Student: The target is an ArsR/SmtB family metalloregulator transcription factor from Actinomycetota: MSTSSTALADEGEVGHTTDADPDIAEATVRLFGDPLRAKIVRLLADEQMCTCHLVEETGARQSTISHHLRILRESGFVAAEPHGRYTYYRLRPEALNTLIAAIAGMAVQAQRAQTLRRPCT

The starting binder is a nanobody, numbered sequentially along its chain: EVQLLESGGGEVQPGGSLRLSCAASGFTFSSANMSWYRQAPGKQREWVSTILFNGFTSYAESVKGRFTISRDNAKNTLYLQMSSLRAEDTAVYYCARQSLSVSSGLLVFGVDVWGQGTLVTVKP

The predicted pose of the binder on its target:
């Protein structure tokens, strides 16, 4: 894991971390593991919402919702789009699909590793 | 140096078809997640379609059933087959390499390489 200096495999072509940083799994848990942030993501998966909709659906304070939306926007998983006087937020399917690819890359590594065992002394 | 070079744009009648190509160089294409974006005049750039390294595809709702993304890893080339074209499809189309990384502990999705773009015009 830590020996991959590129986003690609150590042997160049078949990449563990083919297009991903080796810390992707840990960062995924940090991004989606917060219970309120996870609920916001689930709500946005169903429809685009403004901050007031999210306050209503979650019961959280507006400042708390805005904080989580900033984290999600900075990660590139949520886009903010103006619509009239309101800002609507939407979950970006292309970002989620890329996360699926990172996890799939790790599954390929694990399949390859099924017959690899470091000896113990 | 990483490069993406689009081609195949042009003028087409409504209902017509066009195939875009994107030649990739400077990276391991077969391991990359690739996408097409487009930008209509006066509009923000929008996602059109993605093809993952393992062949999985996804599409924006506005193009489902009309556009097909594909890749040829032997030729390091990404394609977009467009059919049933409409005036609203008029845009500059960009080839993109998508990335997922960690920056200061934060998971970050983005596009780390853009092509120059190729213009598609659907005449009225």
């Amino acid at each position: 894991m830590s020996t991959s200096s590129t986003a690609l495999a150590d042997e160049g072509e078949v990449g563990h971390t083919t297009d991903a940083d080796p810390d992707i799994a840990e960062a995924t848990v940090r991004l989606f593991g917060d219970p309120l942030r996870a609920k916001i993501v689930r709500l946005l998966a169903d429809e685009q919402m403004c901050t007031c909709h999210l306050v209503e659906e979650t019961g959280a304070r507006q400042s708390t919702i805005s904080h989580h939306l900033r984290i999600l926007r900075e990660s590139g998983f949520v886009a903010a789009e103006p619509h009239g006087r309101y800002t609507y937020y939407r979950l970006r399917p292309e970002a989620l699909n890329t996360l699926i690819a990172a996890i799939a890359g790790m599954a390929v590594q694990a399949q390859r590793a099924q017959t690899l065992r470091r000896p113990c002394t | 140096e990483v490069q993406l070079l689009e081609s195949g744009g042009g003028e087409v009648q409504p209902g017509g078809s066009l195939r875009l190509s994107c030649a990739a160089s400077g990276f391991t294409f077969s391991s990359a997640n690739m996408s097409w974006y487009r930008q209509a005049p006066g509009k923000q750039r929008e996602w059109v379609s993605t093809i993952l390294f393992n062949g999985f595809t996804s599409y924006a709702e506005s193009v489902k059933g009309r556009f097909t993304i594909s890749r040829d890893n032997a030729k390091n080339t990404l394609y977009l087959q467009m059919s049933s074209l409409r005036a609203e499809d008029t845009a500059v189309y960009y080839c993109a390499r998508q990335s997922l990384s960690v920056s200061s502990g934060l998971l970050v999705f983005g596009v780390d390489v853009w092509g120059q773009g190729t213009l598609v015009t659907v005449k009225p």

How does it sit?

Tutor: All structures and binding effects here are computed, not measured. The binder's CDR3 lays L100, V102, L107 and F109 across a largely hydrophobic surface that includes target I24, A27, L31, F77 and L99. CDR2 meets the target helix bearing N97 and A101, and CDR1 lies against target E13. This design is our first template.

Student: Is Q98->N/F109->P predicted to improve binding, or is it a liability?

Tutor: It's a large predicted liability. Binder Q98 hydrogen-bonds to target T98, while F109 rests against target F77, R92, E94, A95 and T98 and pairs its backbone with that of S75. The variant has no reliable placement. Proline lacks both an aromatic ring and a backbone NH, but I can't separate the two substitutions.

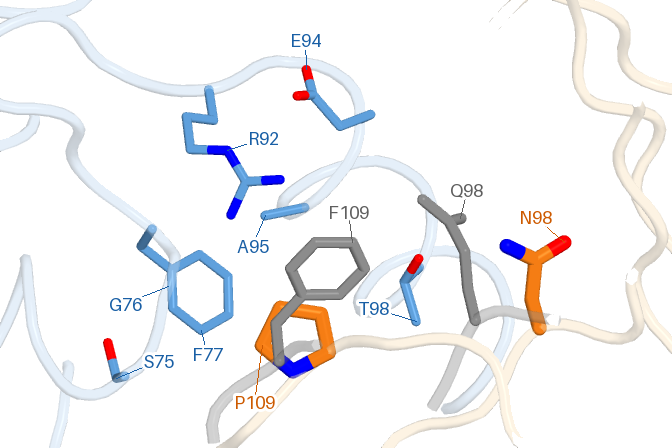
Q98->N/F109->P near target S75, F77 and T98, with old side chains gray, new ones orange and target residues blue. In every panel, a dashed line is a polar contact in that particular model; the discussion ignores those that don't recur across predictions.

Student: I only have budget for variants expected to improve binding. Does L100->V qualify?

Tutor: It doesn't; predicted binding drops sharply. Binder L100 nestles among target I24, F77, T98 and L99. Valine's contacts are uncertain, but it may be too short to fill that space.

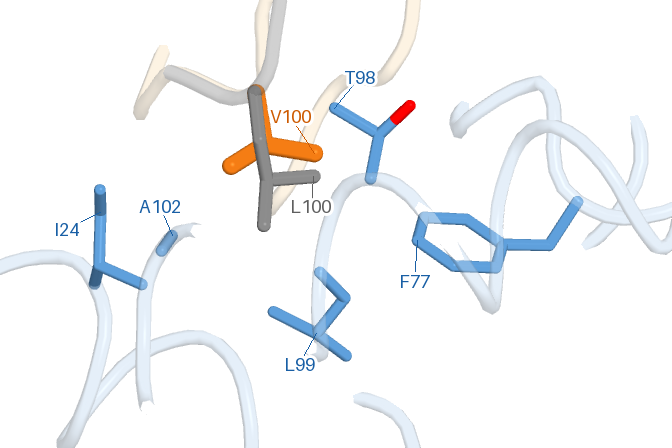
L100->V beside target I24, F77, T98 and L99.

Student: Is F109->K predicted to bind worse than the template?

Tutor: Yes, far worse. No dependable arrangement emerges. Lysine probably can't replace the ring's flat surface against target F77 and A95, and it would bring positive charge near target R92.

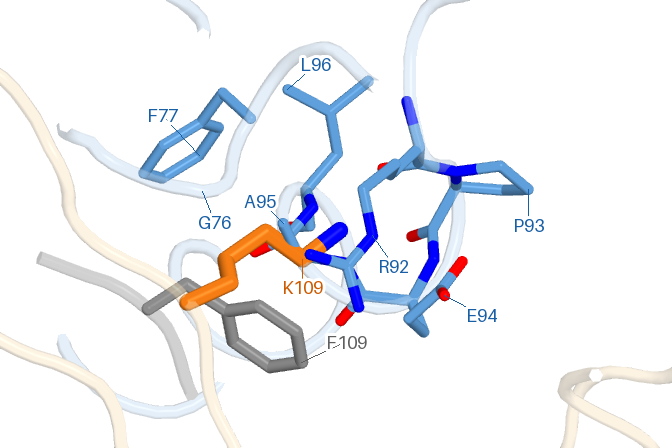
F109->K laid onto the template's pose, near target F77, R92 and E94.

Student: Is A32->Y/F109->Y likely to make the binder stickier?

Tutor: No, it's predicted to be less sticky. Binder A32, in CDR1, has no consistent target contact, and neither tyrosine can be placed with confidence. Bulk at 32 or a hydroxyl at 109 could be responsible.

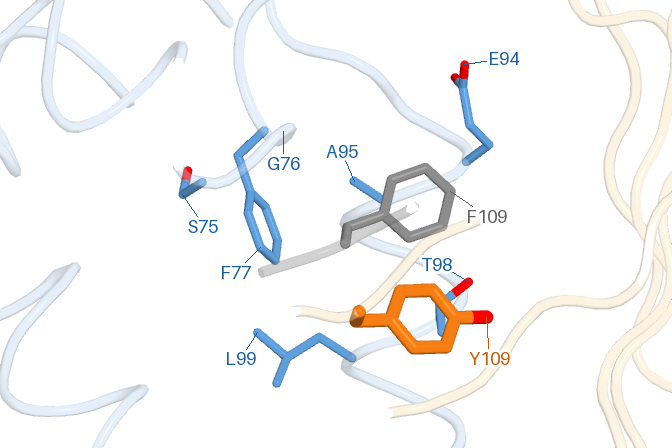
F109->Y among target S75, F77, A95 and T98.

Student: Is F109->R an expected improvement or a liability?

Tutor: A severe liability, as modelled. Arginine could in principle pair with target E94, but no trustworthy pose supports that. As with lysine, a charged group seems a poor replacement for nonpolar packing.

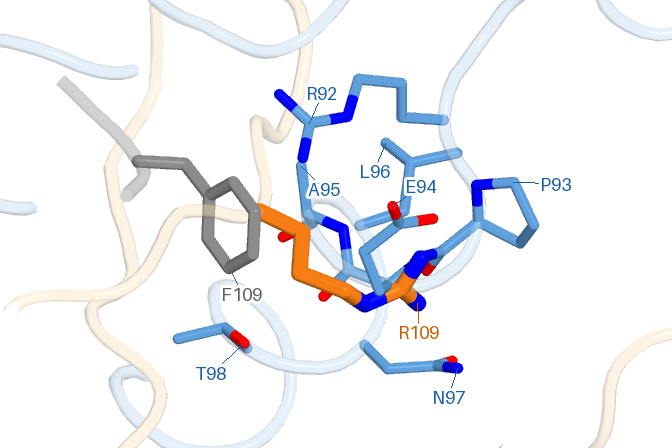
F109->R overlaid on the template's pose, beside target R92, E94 and T98.

Student: Does S31->T earn a place in my budget?

Tutor: It doesn't; computed binding goes down. Binder S31, in CDR1, hydrogen-bonds to the backbone of target E13. Threonine keeps the hydroxyl, so its branching methyl may be the difficulty, though the model is too uncertain to show why.

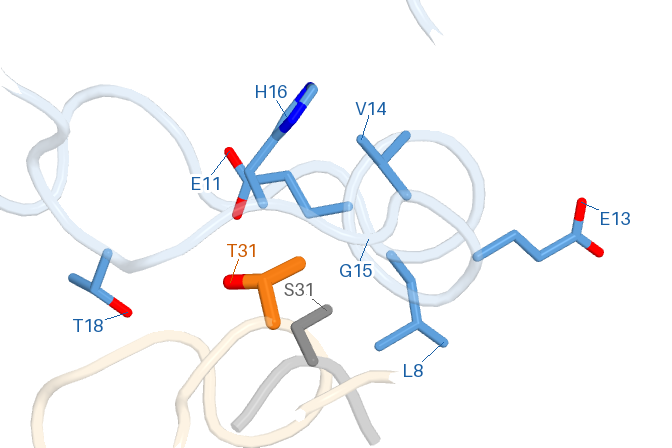
S31->T near target E13, V14, G15 and H16.

Student: Is Q98->K a worse binder than the template in the predictions?

Tutor: Yes, much worse. The neutral amide that bonds to target T98 becomes a charged amine, and the complex is no longer well defined. This spot at the base of CDR3 may need glutamine's particular hydrogen-bonding geometry.

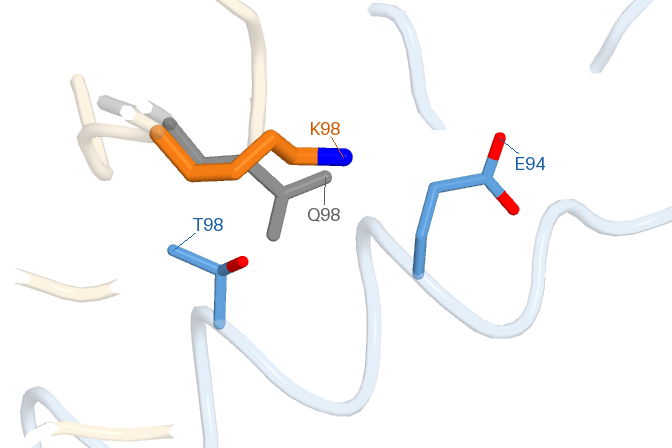
Q98->K superimposed on the template's pose, with target E94 and T98.

Student: Should I expect L52->K to make it stickier?

Tutor: No, expect it to be far less sticky. Binder L52, in CDR2, leans on target N97 and A101. Lysine's position is unresolved, but burying its charge against that helix would plausibly be costly.

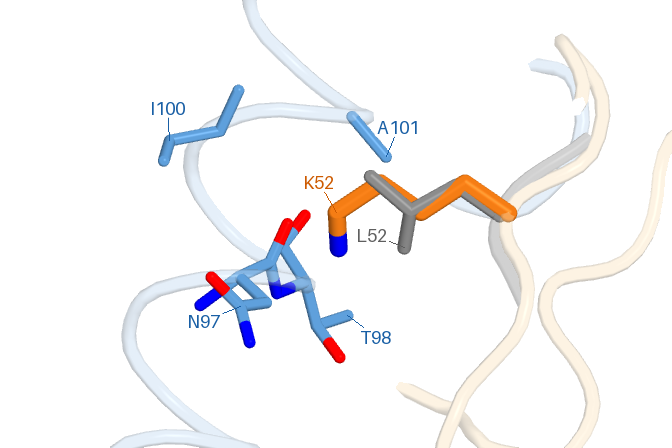
L52->K laid onto the template's pose, near target N97 and A101.

Student: Does L107->D help predicted binding or hurt it?

Tutor: It hurts badly in the prediction. Binder L107 fits among target I24, A27, T28, L31 and F77. The variant finds no convincing fit, presumably because these mostly nonpolar residues can't compensate for stripping water from a carboxylate.

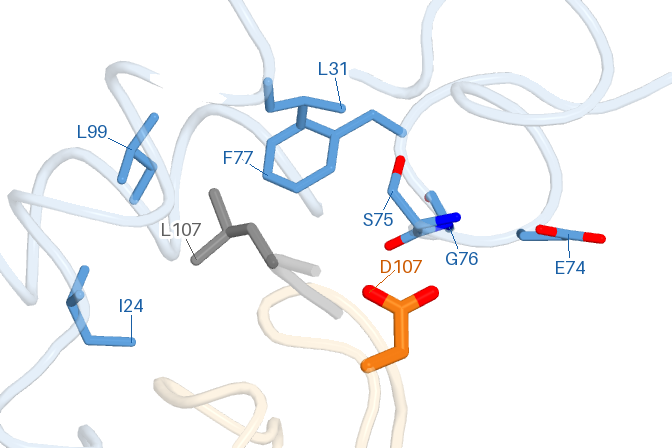
L107->D overlaid on the template's pose, among target I24, L31 and F77.

Student: Does F109->Y alone qualify for my budget?

Tutor: Probably not; predicted binding seems to fall, though that is uncertain. Tyrosine keeps the ring that meets target F77 but adds a hydroxyl that may be awkward to accommodate. Its contacts can't be assigned reliably.

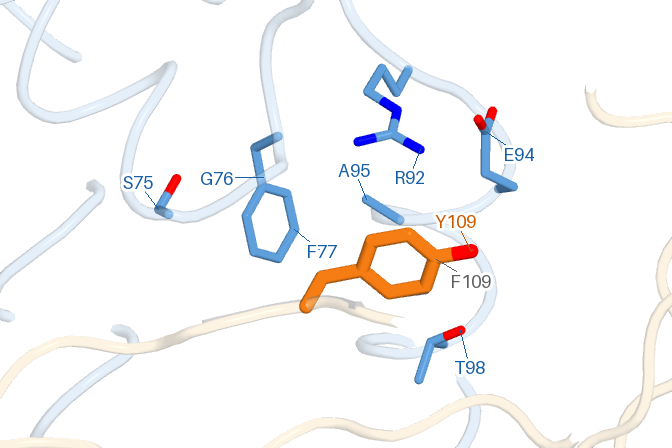
F109->Y beside target F77, R92, E94 and A95.

Student: Is S31->R predicted to be worse than the template?

Tutor: No, it's predicted to be better. Where serine bonds to the backbone of target E13, arginine bonds to the backbones of E11 and G12 and lies along G12, E13 and V14. Its own backbone also pairs with that of target H16. Its reach apparently engages more of this stretch. This variant becomes the template.

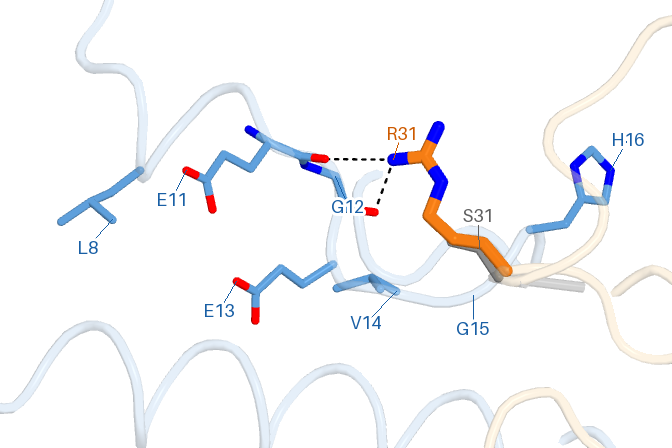
S31->R alongside target E11, G12, E13, V14 and H16.

Student: Is T50->H likely to make the binder stickier?

Tutor: Yes, stickier in the model. Binder T50, in CDR2, only grazes target E94, whereas histidine presses against E94 and N97 and hydrogen-bonds to N97, seemingly bridging a gap. The binder also shifts: its F56 meets target N97 and its L107 meets L99, while its W47, F53 and L107 lose target P93, A104 and I24 respectively. The gain may therefore not be purely local. H50 joins R31 in the template.

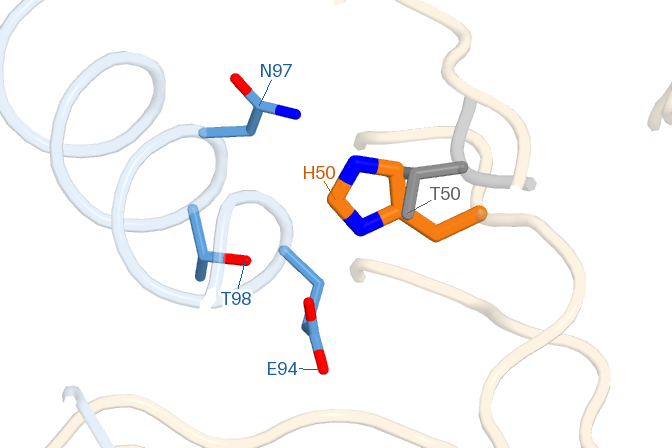
T50->H facing target E94, N97 and T98.

Student: On this template, is F109->Y an improvement or a liability?

Tutor: It's a predicted liability. Tyrosine keeps the backbone bond to target S75 and the same packing partners. Elsewhere, binder L106 loses target S75, binder F53 gains V14 and G15, and binder Q98 gains a backbone hydrogen bond to T17. These contacts don't readily explain the decline. F109 stays.

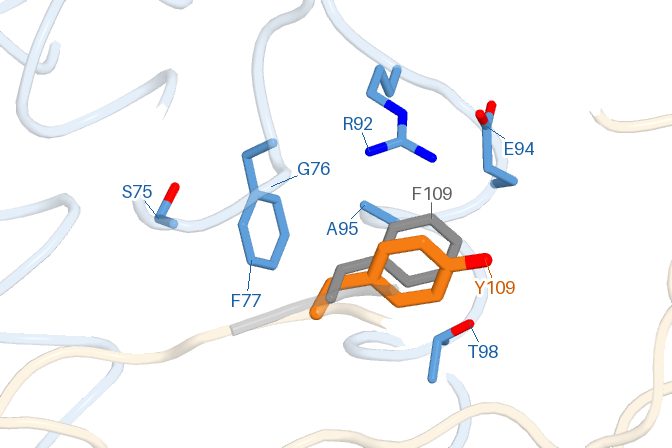
F109->Y with target S75, F77, R92 and T98.

Student: Would R31->S/F53->Y qualify for my budget?

Tutor: It qualifies; predicted binding goes up. In the current template, binder R31 forms a salt bridge with target D19. Serine instead touches target G15 and makes a backbone hydrogen bond to H16. In CDR2, Y53 keeps phenylalanine's contact with target A101, adds H16, and hydrogen-bonds to the backbones of target A101 and G105, while binder L52 loses A101. The new hydroxyl is a plausible contributor, but no variant isolates it. Both substitutions enter the template.

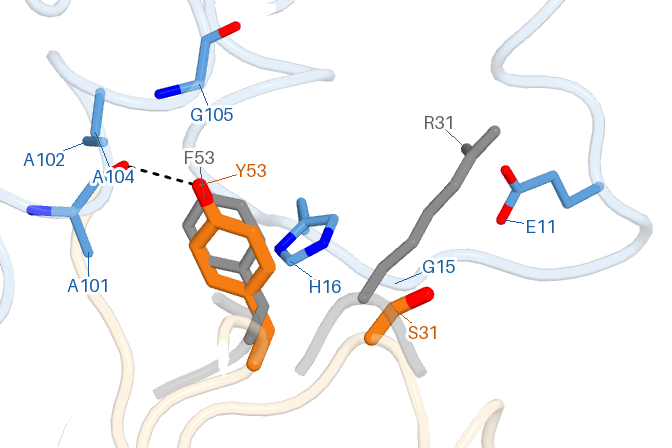
R31->S/F53->Y near target G15, H16, A101 and G105.

Student: Is S31->R/L100->W expected to bind worse than that template?

Tutor: Yes, far worse by prediction. Binder S31 contacts target G15 and H16, while L100 sits against target F77, T98 and L99 and makes a backbone hydrogen bond to T17. Neither replacement can be located reliably. Since arginine is favored in an earlier setting, I suspect tryptophan's bulk, although R31 might also conflict with Y53.

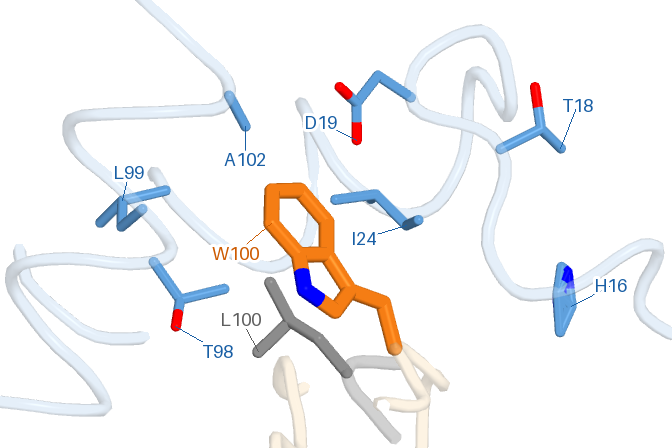
L100->W among target I24, T98, L99 and A102.

Student: Is S101->M/F109->D likely to add stickiness?

Tutor: No, it's modelled as far less sticky. Binder S101 only brushes target I24, whereas F109 is extensively packed around target F77 and A95. The variant has no settled pose. Trading the ring for a charge fits the other losses at 109, but methionine's share is unknown.

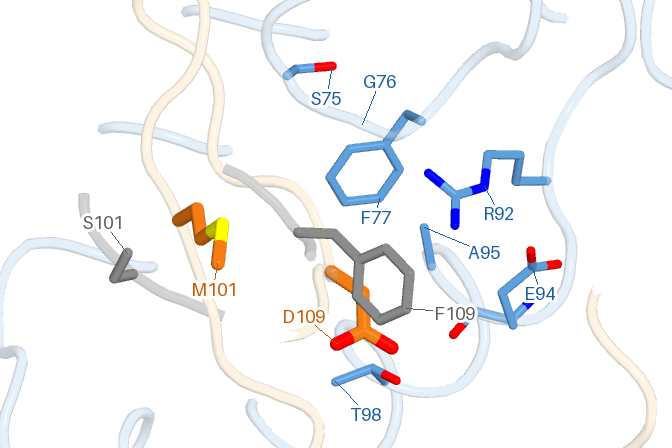
S101->M/F109->D laid onto the template's pose, near target F77, R92 and E94.

Student: Which design is best overall?

Tutor: The one carrying T50->H/F53->Y, with position 31 back at serine. It has a confidently modelled interface and is predicted to bind far better than the start: EVQLLESGGGEVQPGGSLRLSCAASGFTFSSANMSWYRQAPGKQREWVSHILYNGFTSYAESVKGRFTISRDNAKNTLYLQMSSLRAEDTAVYYCARQSLSVSSGLLVFGVDVWGQGTLVTVKP

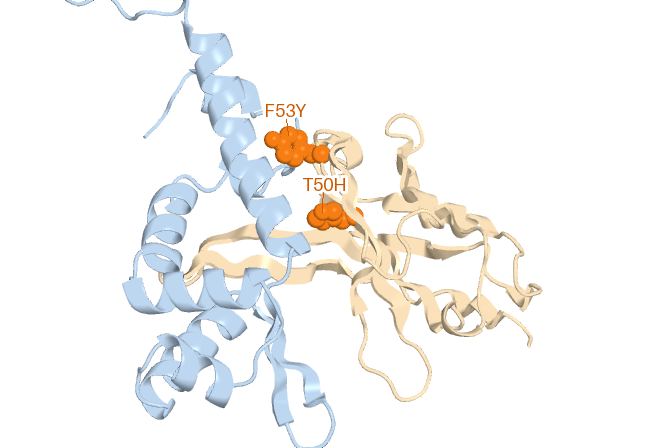
The whole final complex, with the target pale blue, the binder pale orange and the T50->H/F53->Y side chains as orange spheres.

Student: What does this target want from a binder?

Tutor: The predictions favor a closely fitted, hydrophobic CDR3 around target F77: leucine at 100 and 107 and phenylalanine at 109, with binder Q98 bonding to target T98. In CDR2 they favor keeping L52 and adding rings that also hydrogen-bond: H50 toward target N97, and Y53, in combination with S31, toward the backbone of target A101 and G105. Position 31 suits serine or arginine, depending on the setting.

They disfavor lysine at 52 or 98, aspartate at 107, charge at 109 and possibly extra bulk at 100. Even conservative substitutions call for caution, since S31->T, L100->V and F109->Y all lower predicted binding.